Client: The target is a DUF3572 family protein from Pseudomonadota, possibly just one domain of it.

Target sequence: MARPGKKPSALDREAAEAIALQGLTFLAEDAARMLRFLKLTGLELDEVRGRAGTPELSLAVLEHLAGDESLLLVFAASRGVAAESVSRAIALLDGAHL

Starting minibinder: MSAEERFERYIEEALEEIARLLRRARRDRAHRRMLRRLRRALERLRREGFDAEAFIALEAIIFALILIGREIDRAERRRR

In silico complex, binder last:
Amino acid sequence: MARPGKKPSALDREAAEAIALQGLTFLAEDAARMLRFLKLTGLELDEVRGRAGTPELSLAVLEHLAGDESLLLVFAASRGVAAESVSRAIALLDGAHL
Amino acid sequence: MSAEERFERYIEEALEEIARLLRRARRDRAHRRMLRRLRRALERLRREGFDAEAFIALEAIIFALILIGREIDRAERRRR
């Protein structure tokens, strides 16, 4: 059962934030995806900008992806990451591993 | 200045910023790929024309460029 190996370095804190940046840019590439993100989270774009560099914005992006299976699969395929890495990034940034 | 004129100017400025970031991120494949994808998104917005949804999409792209720039800055500082 032991196993967080050194190979999953993509899921340390820095890697989790990098996945979140990929998520944000993926949403920004498509107007409909970005608009749906803002509407479902209740955020306005000014609020997103005010939270730059915070784990709160990163979590909002990652949780949005994780909560929409078809969107998550498109994201994972387009960025070459495992869909499970999104859930792991959420756990890491949510402060369970501070 | 009209909203449409601001839209066109912001697209031009964002494309110039992408070009600057691509020159800075020469050895960073992941950031280069993100920048190229955002460039294609900007080119689509220009072709499809101005409306309120396009303006929101443009502002989101500009914000993503700011974040990528911060990550490129951070990576450069780590190499010191």

Where is the site?

Consultant: It is mostly helical, with nonpolar target residues such as L21, L35, L45 and V48 alongside charged E14, E29, R49 and R79. The binder meets it with its second and third helices. Every structure here, and every gain, loss or tie, is a computational estimate, not a measurement.

Client: Does the binder mutation M34E weaken binding?

Consultant: Yes, it is predicted to. The binder's M34 rests against target Q22, but the glutamate version has no reliable pose to explain the drop.

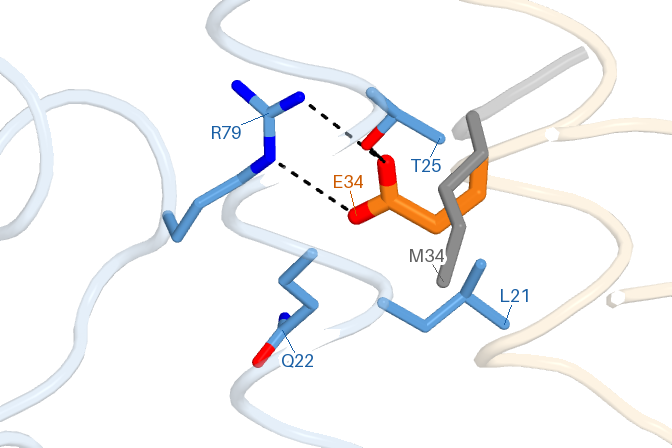
M34E near target Q22, T25 and R79, with the old side chain gray, the new one orange and target residues blue. Throughout, dashed lines are the polar contacts of just the one model drawn; the text follows the consensus of the predictions, so the two can differ.

Client: I might order E59Q. Is it better or worse than the working design?

Consultant: Much worse; predicted binding drops sharply. E59 lies against target L45, and glutamine keeps its size without its charge. No dependable pose emerges, but the charge may matter.

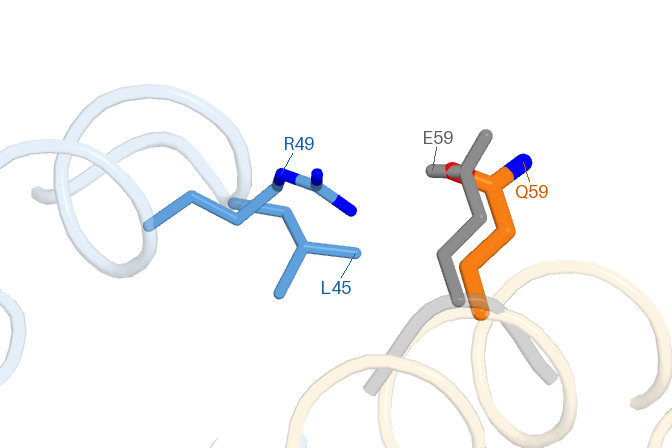
E59Q near target L45 and R49.

Client: My budget covers only improvements. Does F63M qualify?

Consultant: It doesn't; predicted binding is flat. F63 contacts target L24, V48, R49, A52 and L57. Methionine keeps L24, V48 and A52, while binder I68 loses target T25. The aromatic ring seems dispensable.

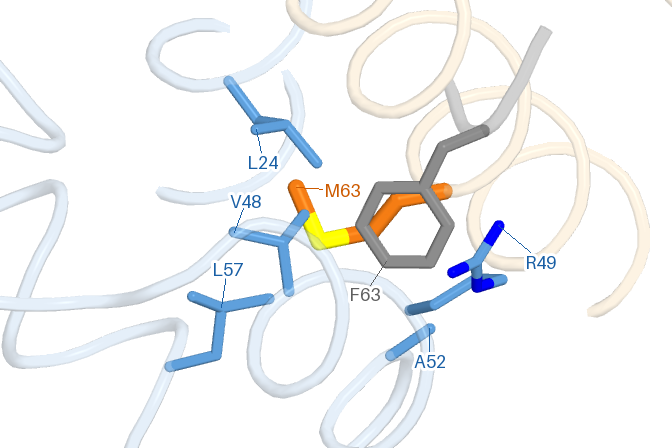
F63M amid target L24, V48, R49, A52 and L57.

Client: Does E59M weaken binding?

Consultant: Yes, severely, in the prediction. Methionine might seem a natural partner for target L45, yet the binder cannot be placed with confidence. Again, losing the charge is a plausible cause.

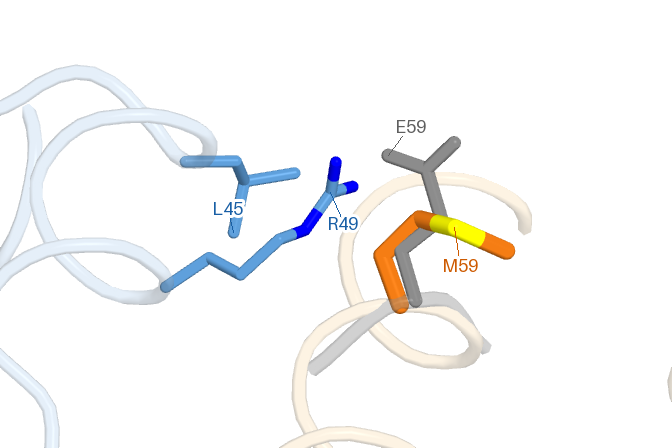
E59M beside target L45 and R49.

Client: Would M34L+A64E be a better or worse order?

Consultant: Far worse, as modelled, with no trustworthy pose. The original residues touch target Q22 and T25 respectively. Glutamate may be too large and charged for alanine's spot, but this trial cannot separate the mutations.

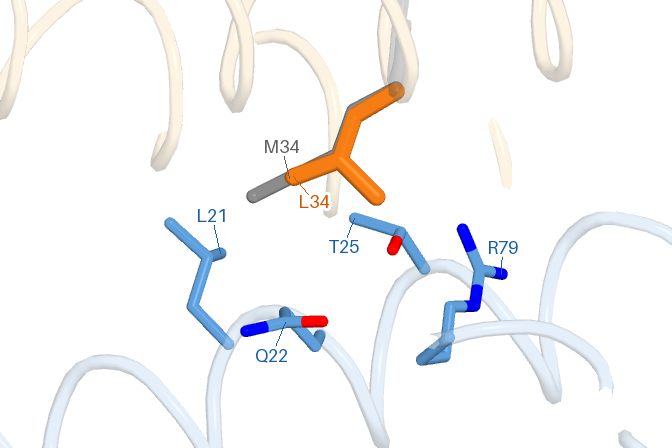
M34L, laid onto the earlier design's pose, near target Q22 and T25.

Client: Does R44H+F63R make the budget?

Consultant: No; computed binding falls steeply. R44 hydrogen-bonds to the backbone of target E29, which shorter histidine may not reach. F63R brings positive charge to a largely nonpolar patch beside target R49. With the pose uncertain, either could be responsible.

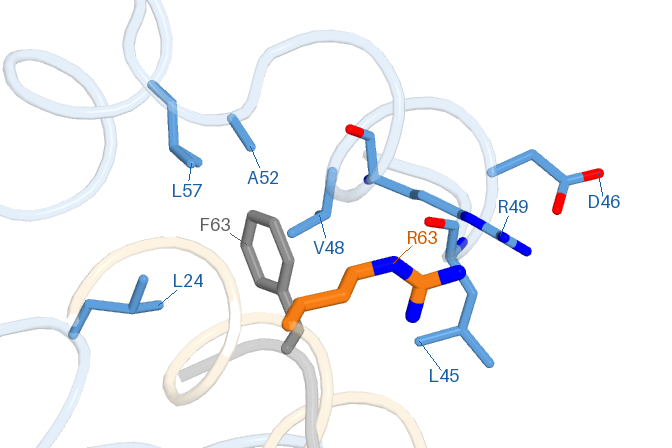
F63R among target L24, L45, V48 and R49.

Client: Does R70H+R74H weaken binding?

Consultant: Yes, it is expected to. R70 only grazes target A52, while R74 forms a salt bridge with target E14. Mostly neutral histidine would probably forfeit that bridge, though no firm pose confirms it.

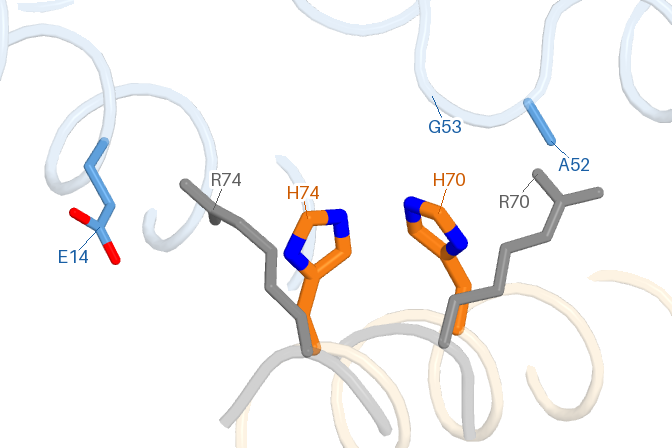
R70H+R74H near target E14, A52 and G53.

Client: If I order E53D, do I get better or worse binding?

Consultant: Much better, by prediction, and it becomes the working design. Both side chains are acidic and both touch target L35. Aspartate is one carbon shorter, but the contacts don't explain so large a gain.

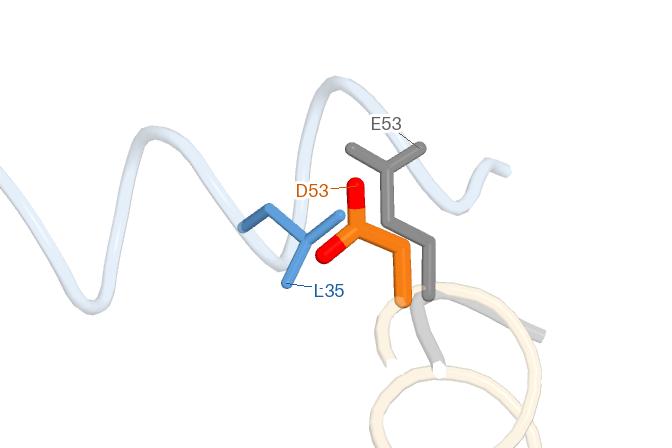
E53D beside target L35.

Client: With D53 in place, does M34E qualify as an improvement?

Consultant: It doesn't; predicted binding goes down sharply. Position 34 trades target Q22 for T25, and binder L67 picks up target L24. The glutamate forms a salt bridge with target R79 but also sits near target E29, whose like charge may offset the benefit.

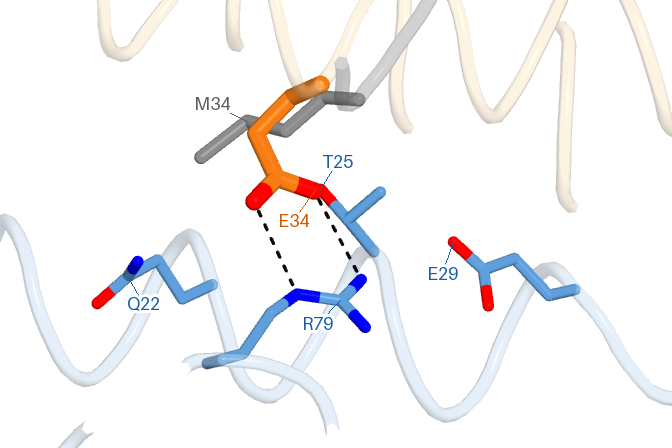
M34E with target Q22, T25, E29 and R79.

Client: Does R37H+F63I weaken binding?

Consultant: No, it strengthens modelled binding, and both mutations join the working design. R37 touches target E29 and hydrogen-bonds to the S78 backbone, but sits near positively charged R79. H37 keeps E29 and instead contacts and hydrogen-bonds to R79, plausibly relieving repulsion. I63 contacts just target L45 and R49, fewer partners than phenylalanine has, while binder A64 regains target T25. Neither mutation can take sole credit.

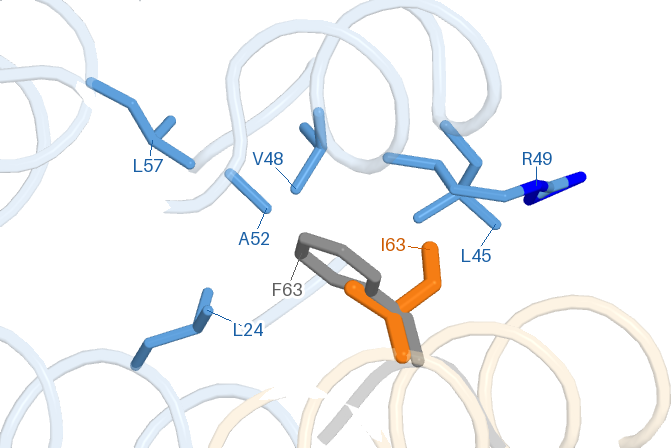
F63I among target L24, L45, V48 and R49.

Client: Would E59Q now bind better or worse than the working design?

Consultant: Worse; predicted binding drops. Here E59 touches target L45 and forms a salt bridge with target R49. Glutamine keeps only L45. A need for that charge pairing would fit every substitution tried at 59.

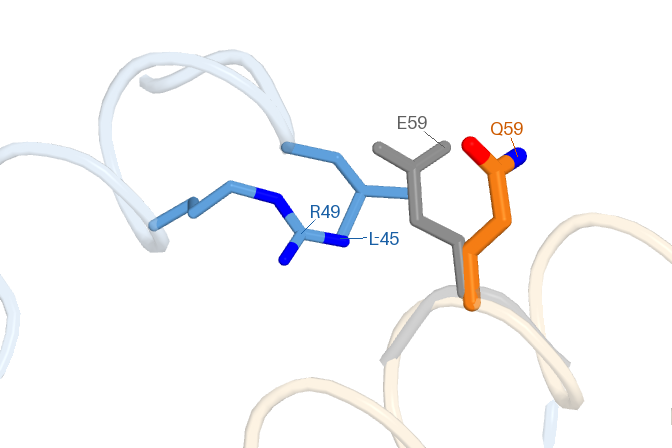
E59Q next to target L45 and R49.

Client: Does I61Y earn a place in my budget?

Consultant: No; expected binding falls a long way. I61 sits against target A28, and the tyrosine variant finds no convincing pose. The ring may be too bulky where the helices approach closely.

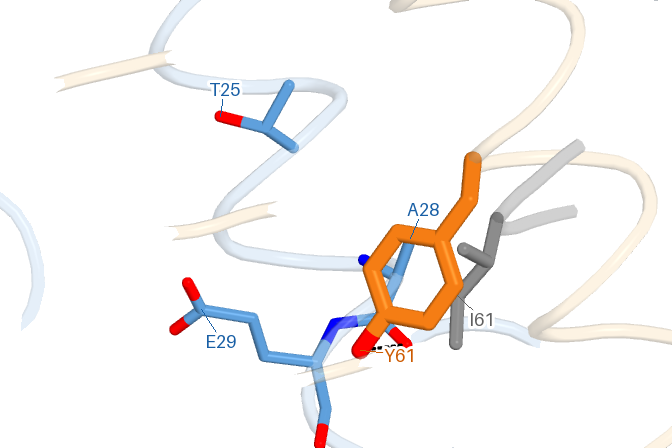
I61Y near target T25, A28 and E29.

Client: Does M34E+A57G weaken binding?

Consultant: No, it is predicted to strengthen it, so both are carried forward. Binder M34 touches target L21, Q22 and T25; glutamate keeps the last two and forms a salt bridge with R79. A57 rests on target A31, whereas glycine only brushes A28 and A31. Binder A64 and I68 lose target T25.

M34E alone fares worse in both earlier settings. Here no clash of charges with E29 appears, so perhaps G57 or the intervening mutations let it sit differently. A57G might also supply the gain itself.

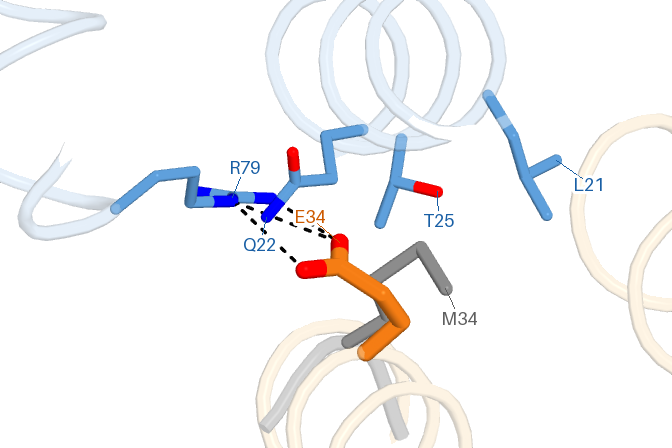
M34E with target L21, Q22, T25 and R79.

Client: Is I66G a better or worse one to order?

Consultant: Better; computed binding improves, and it enters the working design. I66 only skims target R49, and glycine makes no lasting contact. Elsewhere, binder H31 gains target L21 and binder L67 gains target G53. Glycine usually destabilizes a helix, but removing bulk here may let the binder settle differently.

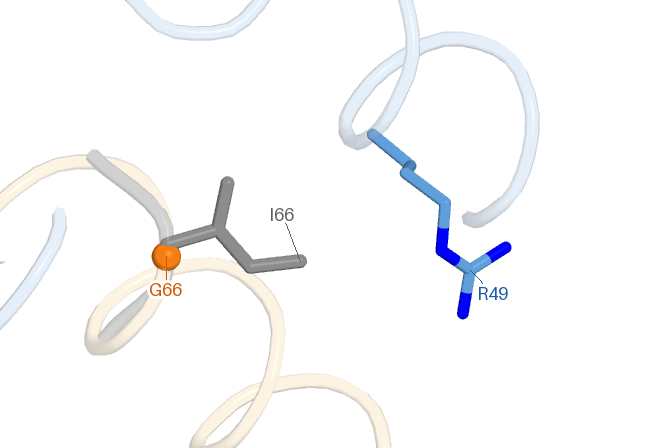
I66G near target R49.

Client: Does D53M qualify for the budget?

Consultant: It doesn't; modelled binding is about level, so D53 stays. Aspartate now hardly reaches target A31 and L35. Methionine lies against both, plus A32, but binder I56 loses target L45. The gains and the loss may cancel.

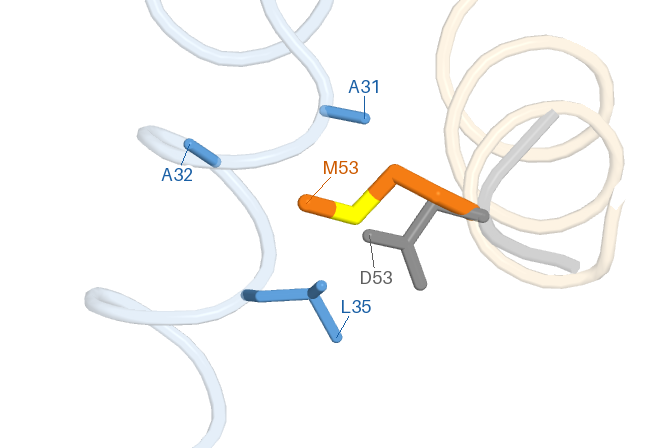
D53M beside target A31, A32 and L35.

Client: Does R78N weaken binding?

Consultant: No, predicted binding looks unaffected, and the working design keeps R78. Asparagine gives up the salt bridge with target E14 and makes no regular contact. Near the helix end, that bridge is probably exposed to water and worth little.

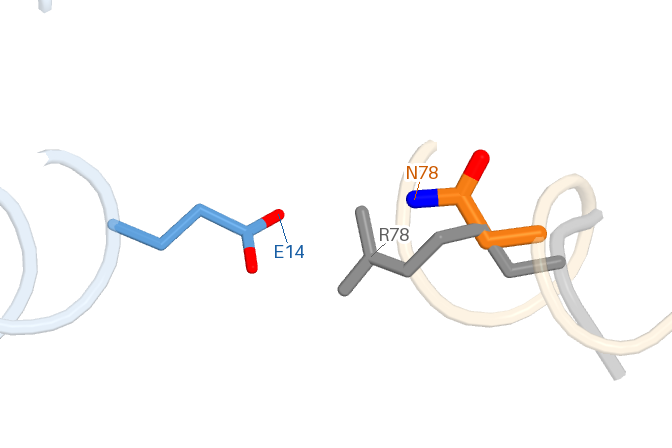
R78N near target E14.

Client: Would R33Q+A60L be better or worse to order?

Consultant: Much worse, by prediction. Q33 loses arginine's hydrogen bond to the backbone of target R79. L60 keeps alanine's contacts with target A28 and M34 and adds L45. Binder E34, I61 and A64 gain contacts, but H31, I63 and L67 lose target L21, L45 and G53 respectively. Leucine may wedge the helices out of position, though the lost hydrogen bond could matter too.

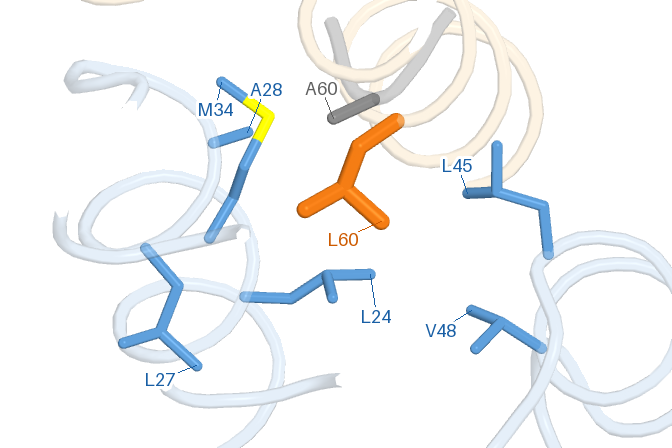
A60L amid target L24, A28, M34 and L45.

Client: Which design comes out best overall?

Consultant: The one carrying M34E+R37H+E53D+A57G+F63I+I66G. It has a confidently modelled interface and is predicted to bind far better than the start.

Final sequence: MSAEERFERYIEEALEEIARLLRRARRDRAHRRELRHLRRALERLRREGFDADAFIGLEAIIIALGLIGREIDRAERRRR

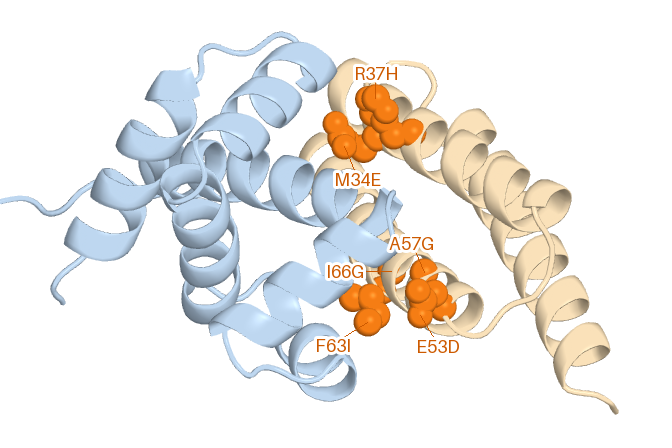
The final complex, with the target pale blue, the binder pale orange and side chains that differ from the start as orange spheres.

Client: So what does this target want from a binder?

Consultant: The predictions favor a nonpolar face on the third helix: binder I56, A60, I63, L67 and I68 cover target L21, A28, M34, L35, L45 and V48. Position 63 needs no aromatic ring. Around that face, they favor an acid at 59 for target R49, aspartate over glutamate at 53, and glycine at 66.

On the second helix, binder R33, E34 and H37 engage target R79, and H37 and R44 hydrogen-bond to target E29. The support for E34, H37, G57 and I63 comes only from paired mutations, and E34 appears to depend on its setting.

Avoid neutralizing 59 or putting tyrosine at 61. Paired trials also caution against bulk at 60, charge at 63 or 64, and replacing the arginines at 33, 44, 70 and 74. Extra contacts or another salt bridge do not by themselves improve predicted binding.